Designing a small binder for a DUF4468 protein

How do you grip a protein surface that mixes charged, polar and greasy side chains? Covering a greasy patch usually pays, but polar groups pulled out of water need well-placed partners. That is the problem posed by this site on a DUF4468 domain-containing protein from Bacteroidota, and the candidate is an 87-residue helical minibinder. All structures and binding effects here are computed estimates, untested by experiment.

The target sequence: MKKAIFVFTLLCISVNLFSQQLSYQDTIPGTYQSAMIKIAQNYNDASKVIQYKDKEDGLIVLKAAFDFDIPFSWGANKTVDGMIYYSLTITDIGNNQLTIKMNNFEHRSHGSKSFGIITTDEEPNGKTSQTKGWRIKVYNRMKEYSERNYLSVKSMLSDG

The starting binder: NDEFSPEERALYESPEMSDEQRSQLRRAKAALLQAVRLARSGEDTGPARNIYELVLEKLEAHRDLFVSPEAQELAQRIAAQVFEAAQ

The predicted pose of the binder on its target:
């Protein structure tokens, strides 16, 4: 009794600890095999992108990135560029169904300051005081691009 | 397997453990250790955190499989190690 409650409590605490991160999740048609093929076809170096796999559990964890650029607009002479990195977890749950979860979004600039971890917060990291509207606008754009990337990856992995 | 501590090995090798219990607990421990290696050696911890969550989900999904006290104790130790590693 107490041990079962302890495991359940640990799962609930774990979910709460991670709930602030930007995350997308769906169930799509596909199998472990179809997902592995689509990863090989659509990522430049599947062996580096895949961080963990277990065929018996139907499980794939990968880390990838997409380009992020803010066009010059609205009073800002600063360009925010670089990559937004993300994690993708794919689980074959049988019956030609995959669950997918994309999370752990992180912006890393190649030439200017990185925004770091992208959360569901309205303001970027270090928000102990008011920030300029520009930083909020850029952060919102990062969230929009992250969602767009999720929908693109969801479409790519769907096998049907 | 050589991934368990001596105390964990004693639980794992108990005659009260079925082959299915051993298989699931060994694979959960192996996944945890892989996640720890990723977190220690990589420049980011995102994939490791995802694997930590999957280990906990796997242990919970097999809760009814872990009927012996030894299987329950080993599962609890693995879960506790996940939370310690995820800090």
């Amino acid at each position: 009794m107490k041990k079962a409650i302890f495991v359940f409590t640990l799962l609930c605490i774990s979910v709460n600890l991670f709930s602030q991160q930007l995350s997308y999740q769906d169930t799509i048609p596909g199998t472990y095999q179809s997902a592995m093929i689509k990863i090989a076809q659509n990522y430049n170096d599947a062996s580096k992108v895949i961080q963990y796999k277990d065929k018996e559990d139907g499980l794939i964890v990968l880390k990838a990135a997409f380009d992020f650029d803010i066009p010059f607009s609205w009073g800002a002479n600063k360009t925010v560029d670089g990559m937004i990195y993300y994690s993708l977890t794919i689980t074959d749950i049988g019956n030609n169904q995959l669950t997918i979860k994309m999370n752990n979004f992180e912006h890393r600039s190649h030439g200017s300051k990185s925004f770091g971890i992208i959360t569901t917060d309205e303001e970027p990291n270090g928000k102990t005081s008011q920030t300029k509207g520009w930083r909020i606008k850029v952060y919102n754009r990062m969230k929009e691009y992250s969602e767009r990337n999720y929908l693109s990856v969801k479409s790519m992995l769907s096998d049907g | 397997n050589d991934e368990f501590s001596p105390e964990e090995r004693a639980l794992y090798e108990s005659p009260e453990m079925s082959d299915e219990q051993r298989s699931q607990l060994r694979r959960a421990k192996a996944a945890l250790l892989q996640a720890v290696r990723l977190a220690r050696s990589g420049e980011d911890t995102g994939p490791a955190r995802n694997i930590y969550e999957l280990v906990l989900e796997k242990l919970e999904a097999h809760r009814d499989l872990f009927v012996s006290p030894e299987a329950q104790e080993l599962a609890q130790r693995i879960a506790a190690q996940v939370f310690e590693a995820a800090q």

The site spans the target's strands, including Q51, Y52, L59, K63 and T89, and an acidic stretch holding D54, E56 and D57. The binder meets it mainly with helices 2 and 3. A script chooses the mutations, and each variant is compared with the baseline, the best design so far.

Q: How does Q24K alter the way the binder recognises the target?

A: Predicted recognition improves greatly. Q24, on binder helix 2, has no steady contact, whereas lysine forms a salt bridge with target D57. The binder's K58 also gains packing against target L59. A positive charge beside the acidic stretch probably explains the gain, and Q24K enters the baseline.

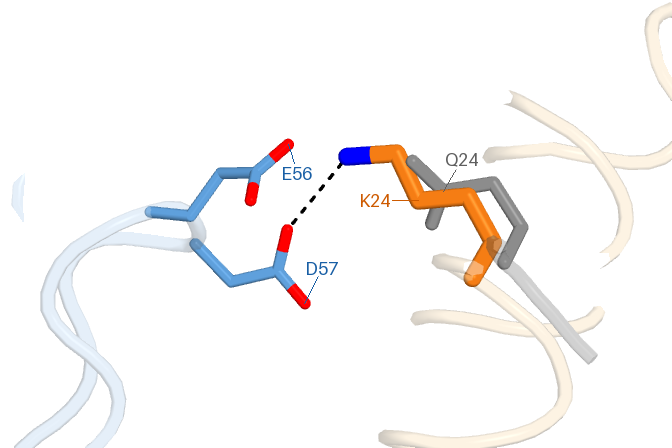
Q24K near target E56 and D57, with the old side chain gray, the new one orange and target residues blue. These views use one predicted model apiece and draw its polar contacts as dashes; the text counts only contacts that most of the models share.

Q: Does L38S push the binder's affinity up or down?

A: Sharply down, by prediction. L38 on helix 2 packs against target Q51, and with serine the binder has no reliably modelled position. A small polar side chain presumably cannot replace the surface that leucine covers. Leucine stays.

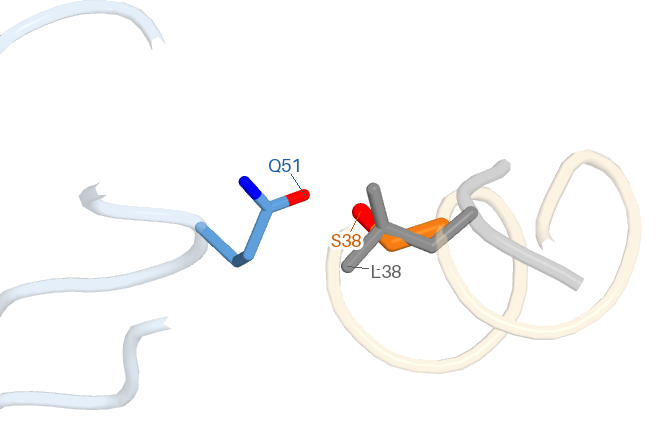
L38S beside target Q51, with the variant laid onto the earlier pose.

Q: Would S23G with A79K compromise the binder's hold?

A: Unlikely; the predicted hold stays about the same. S23 on helix 2 only grazes target E56, and A79 on helix 4 only grazes target L10. Neither replacement makes a steady contact, so there seems little to lose or gain. The baseline stands.

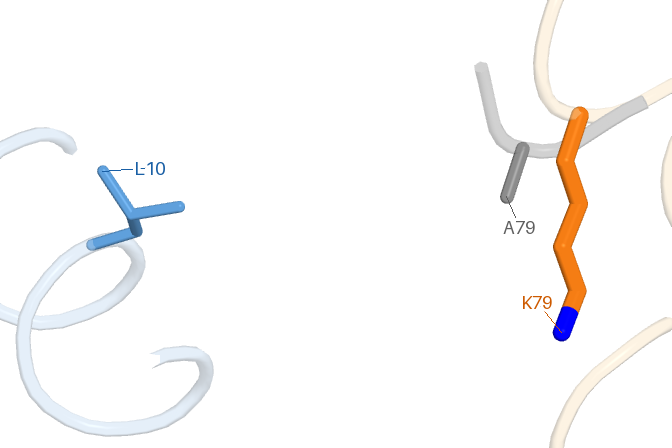
A79K with target L10.

Q: Does L38A improve binding?

A: No, predicted binding is far worse. As with serine, the leucine that lay against target Q51 is gone and the pose becomes uncertain. Alanine is nonpolar, so the shared problem is probably lost bulk. The mutation is dropped.

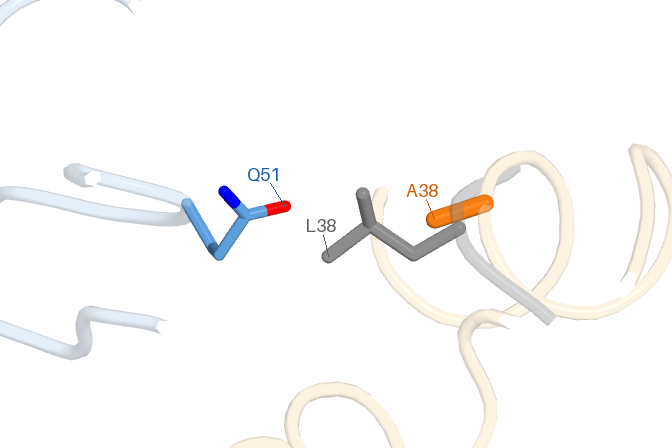
L38A next to target Q51.

Q: In short, what is the expected effect of K24L?

A: It is expected to diminish binding greatly. Leucine loses the salt bridge to target D57 and finds no other steady contact. The binder's K58 picks up a bridge to D57 but gives up its packing on target L59. With both glutamine and leucine faring much worse than lysine, charge looks like the useful property here. K24 remains.

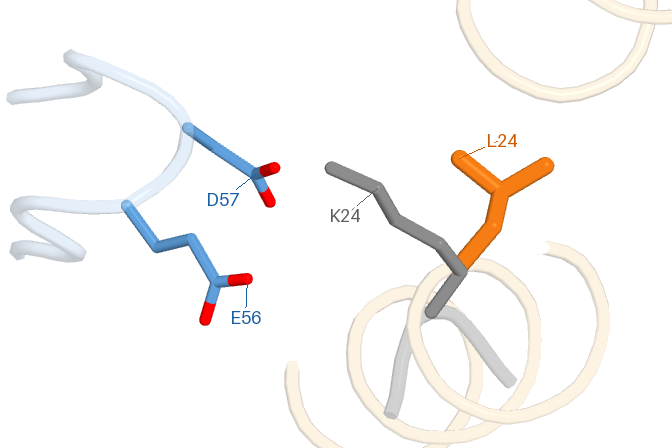
K24L near target E56 and D57.

Q: How does E43N change recognition?

A: Predicted recognition is essentially unchanged. In the loop between binder helices 2 and 3, E43 brushes target K63, while asparagine brushes target R108. Trading one glancing contact for another seems to matter little, and the baseline keeps E43.

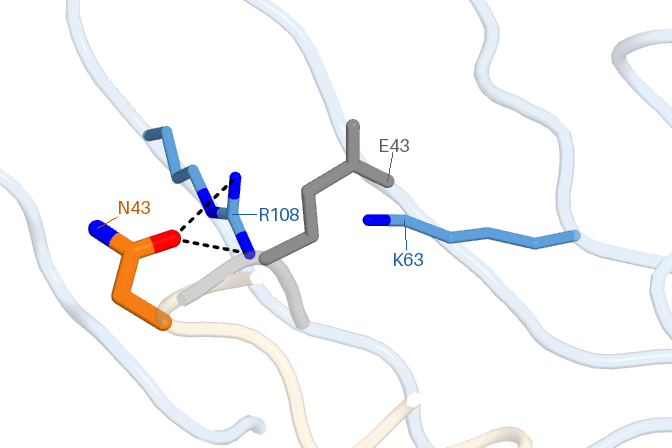
E43N with target K63 and R108.

Q: Which way does Q76Y move affinity?

A: Far down, in the model. Position 76 lies on binder helix 4, and both glutamine and tyrosine pack against F6 near the target's N terminus. The contacts do not explain this loss. Q76 is retained.

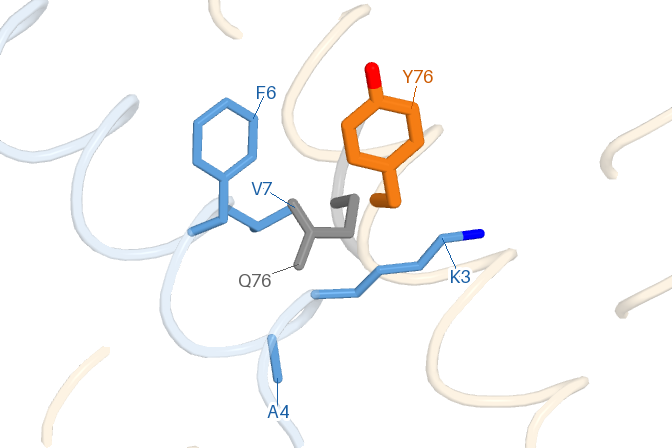
Q76Y with target K3, A4, F6 and V7.

Q: Would L54M loosen the binder's hold?

A: Yes, the predicted hold is much weaker. L54 on helix 3 nestles against target L59 and T89, and methionine leaves no dependable pose. Both side chains are hydrophobic and similar in size, which suggests that leucine's branched shape fits better than a longer, more flexible chain. Leucine is kept.

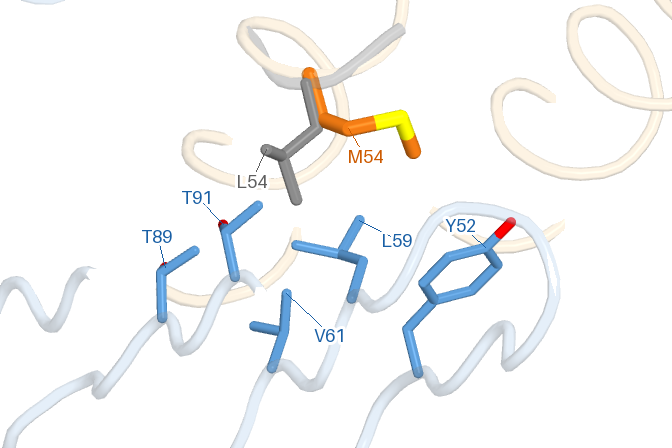
L54M among target Y52, L59, V61, T89 and T91.

Q: Does A30E with A79Q improve binding?

A: Yes, predicted binding improves. Position 30 on helix 2 has no steady contact before or after, and position 79 on helix 4 loses its faint touch on target L10. The contacts offer no explanation, and neither mutation can be credited alone. Both join Q24K in the baseline.

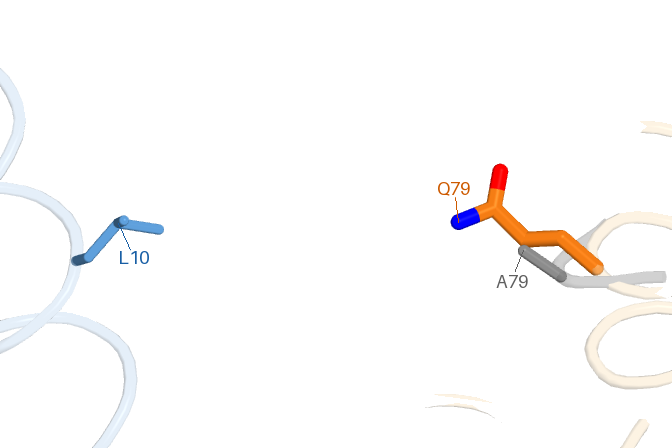
A79Q with target L10.

Q: What should we expect from K58R with P69E?

A: Binding is expected to diminish. In the current baseline, K58 on helix 3 hydrogen-bonds to target Y52, forms salt bridges with D54 and D57, and packs on L59. Arginine only packs against D57 and L59. On helix 4, position 69 goes from no steady contact to skimming target K2, K3 and A4, while the binder's R27 gains packing on target D54.

Arginine's broad, flat tip may fit the polar cluster less well than lysine's compact one, although P69E could share the blame. Neither is adopted.

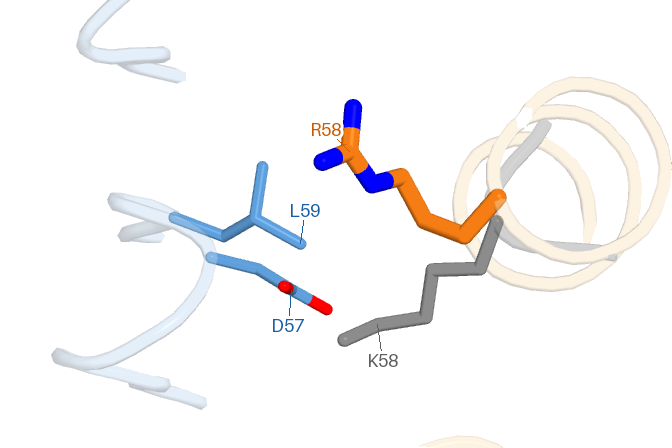
K58R with target D57 and L59, the old binder laid onto the new pose.

Q: How does F83R affect recognition?

A: Modelled recognition stays about the same. F83 on helix 4 touches target L10 and S14 in the starting design, but has no steady contact in this baseline, and neither does arginine. That probably explains why such a large chemical change is tolerated. The baseline is unchanged.

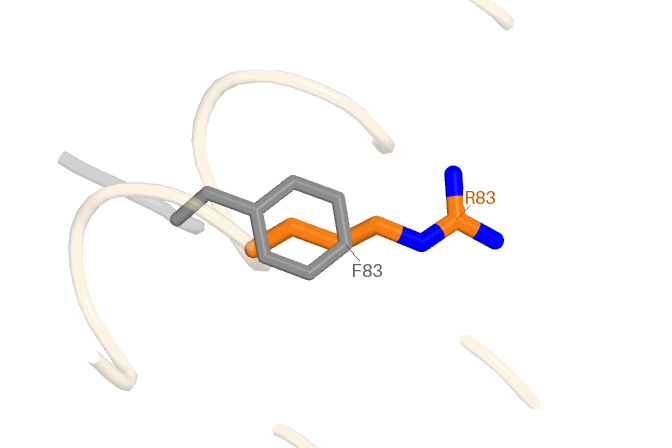
F83R, with no target residue close enough to draw.

Q: Does L38Q with G46Q send affinity up or down?

A: Steeply down, according to the prediction. In the baseline, L38 packs on target Q51, and the backbone of G46 on helix 3 hydrogen-bonds to target N104. The variant has no trustworthy pose. A side chain at 46 might crowd that close approach, but replacing L38 has already proved costly on its own, so the role of G46Q is unresolved. Both are discarded.

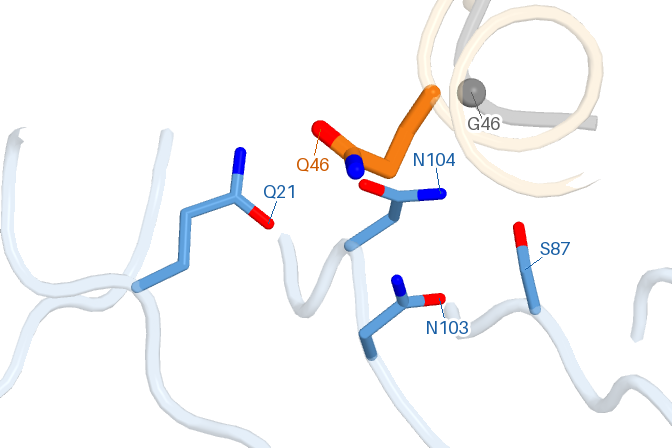
G46Q near target S87, N103 and N104, with the variant laid onto the earlier pose.

Q: Would D44Q with N50K compromise the hold?

A: Yes, severely, in the model. The binder's loop residue D44 packs against target K63 and forms a salt bridge with it, while N50 on helix 3 hydrogen-bonds to target T89, N103 and N104. After the mutations, the binder cannot be placed with confidence. Glutamine lacks aspartate's charge, and lysine lacks an amide's ability to both donate and accept hydrogen bonds, so either could be responsible. The baseline stands.

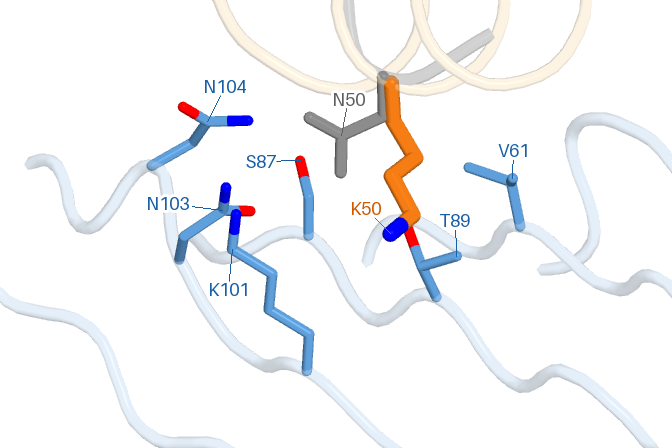
N50K near target T89, K101, N103 and N104, with the variant laid onto the earlier pose.

Q: Does N50K with K58N improve binding?

A: No, it makes predicted binding much worse, again with an uncertain pose. The pair replaces N50, the partner of target T89, N103 and N104, and removes the charge that K58 offers target D54 and D57. N50K is a suspect in both this variant and the previous one, but is never tested alone. Neither mutation is kept.

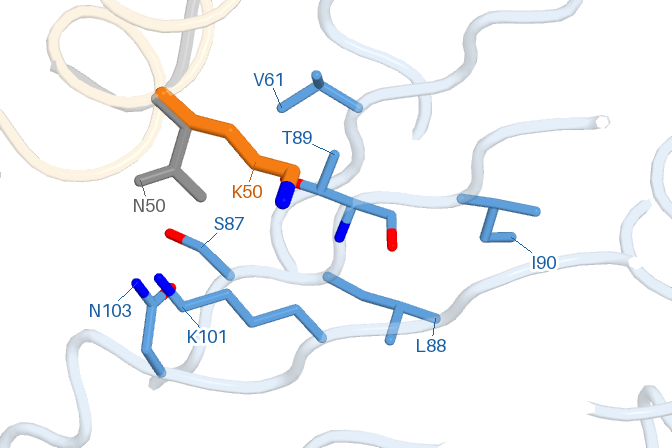
N50K near target V61, T89, K101 and N103, with the variant laid onto the earlier pose.

Q: Briefly, what is the expected effect of E43K with N50T?

A: Binding is expected to fall greatly. E43 forms a salt bridge with target R108 in this baseline, and lysine makes no steady contact. T50 keeps a hydrogen bond to target N104 and packs on V61 and T89, but loses the bonds to T89 and N103. The binder's L54 also slips off target L59. Threonine may be too short to stand in for asparagine, though the charge reversal at 43 could contribute. The pair is rejected.

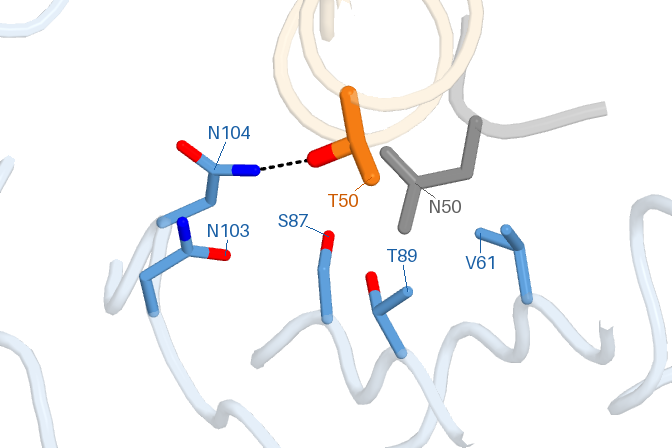
N50T with target V61, T89, N103 and N104.

Q: How does N50E with K58R alter recognition?

A: Predicted recognition worsens. E50 keeps hydrogen bonds to target N103 and N104, packs on V61 and forms a salt bridge with K101, but loses T89. R58 again packs on target D57 and L59 without lysine's polar bonds. The pose shifts, bringing the binder's own Y52 against target L11 and its L56 against target F8.

The new contacts do not appear to make up for those lost. Since K58R also features in an earlier decline, N50E cannot be singled out. The baseline stays.

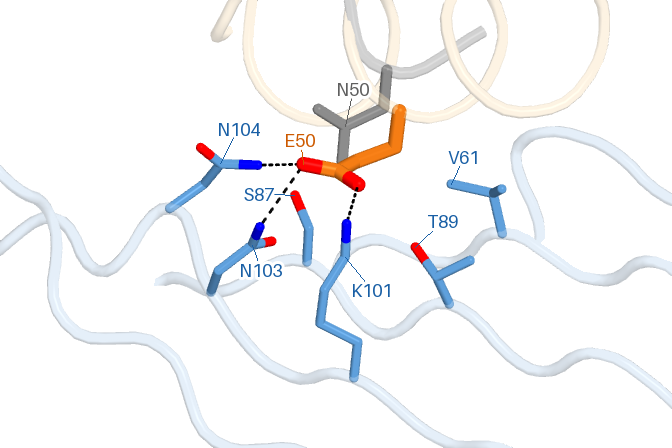
N50E with target T89, K101, N103 and N104, the old binder laid onto the new pose.

Q: Does T45E move affinity up or down?

A: Neither direction, the prediction suggests. Position 45 on helix 3 makes no steady target contact as threonine or glutamate, so the added charge probably sits in water. It is not carried forward.

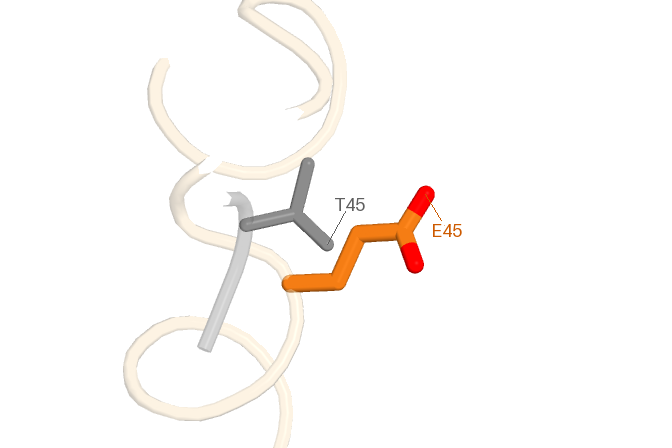
T45E, with no target residue near enough to show.

The best design overall carries Q24K, A30E and A79Q. It is predicted to bind far better than the start, with a confidently modelled interface.

Its sequence: NDEFSPEERALYESPEMSDEQRSKLRRAKEALLQAVRLARSGEDTGPARNIYELVLEKLEAHRDLFVSPEAQELAQRIQAQVFEAAQ

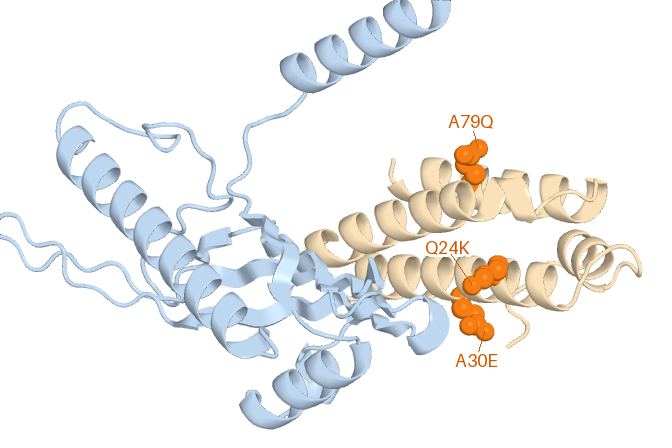
The final complex, with the target pale blue, the binder pale orange and side chains that differ from the start as orange spheres.

So what does this target want? The predictions favor positive charge facing its acidic stretch: binder K24 at D57, R27 at D54, E56 and D57, and K58 linking Y52, D54 and D57. Lysine at 24 is the clearest gain. On the strands, they favor leucine at binder 38 against target Q51 and at binder 54 against target L59 and T89. Binder A31, Q34, P47 and I51 complete the packing around target Q51 and Y52, though they, like R27, are never varied.

The polar side of the modelled interface uses an amide, binder N50, against target T89, N103 and N104, with the G46 backbone also meeting N104. Acidic binder residues D44 and E43 face target K63 and R108, although asparagine at 43 is tolerated. Most evidence for these positions, and for K58, comes from paired mutations, so individual contributions remain uncertain.

The predictions argue against removing the charge at 24, shrinking L38, swapping L54 for methionine or putting tyrosine at 76, and more tentatively against replacing N50 or K58. They leave room for change at 45 and 83, where the tested side chains make no steady contact with the target.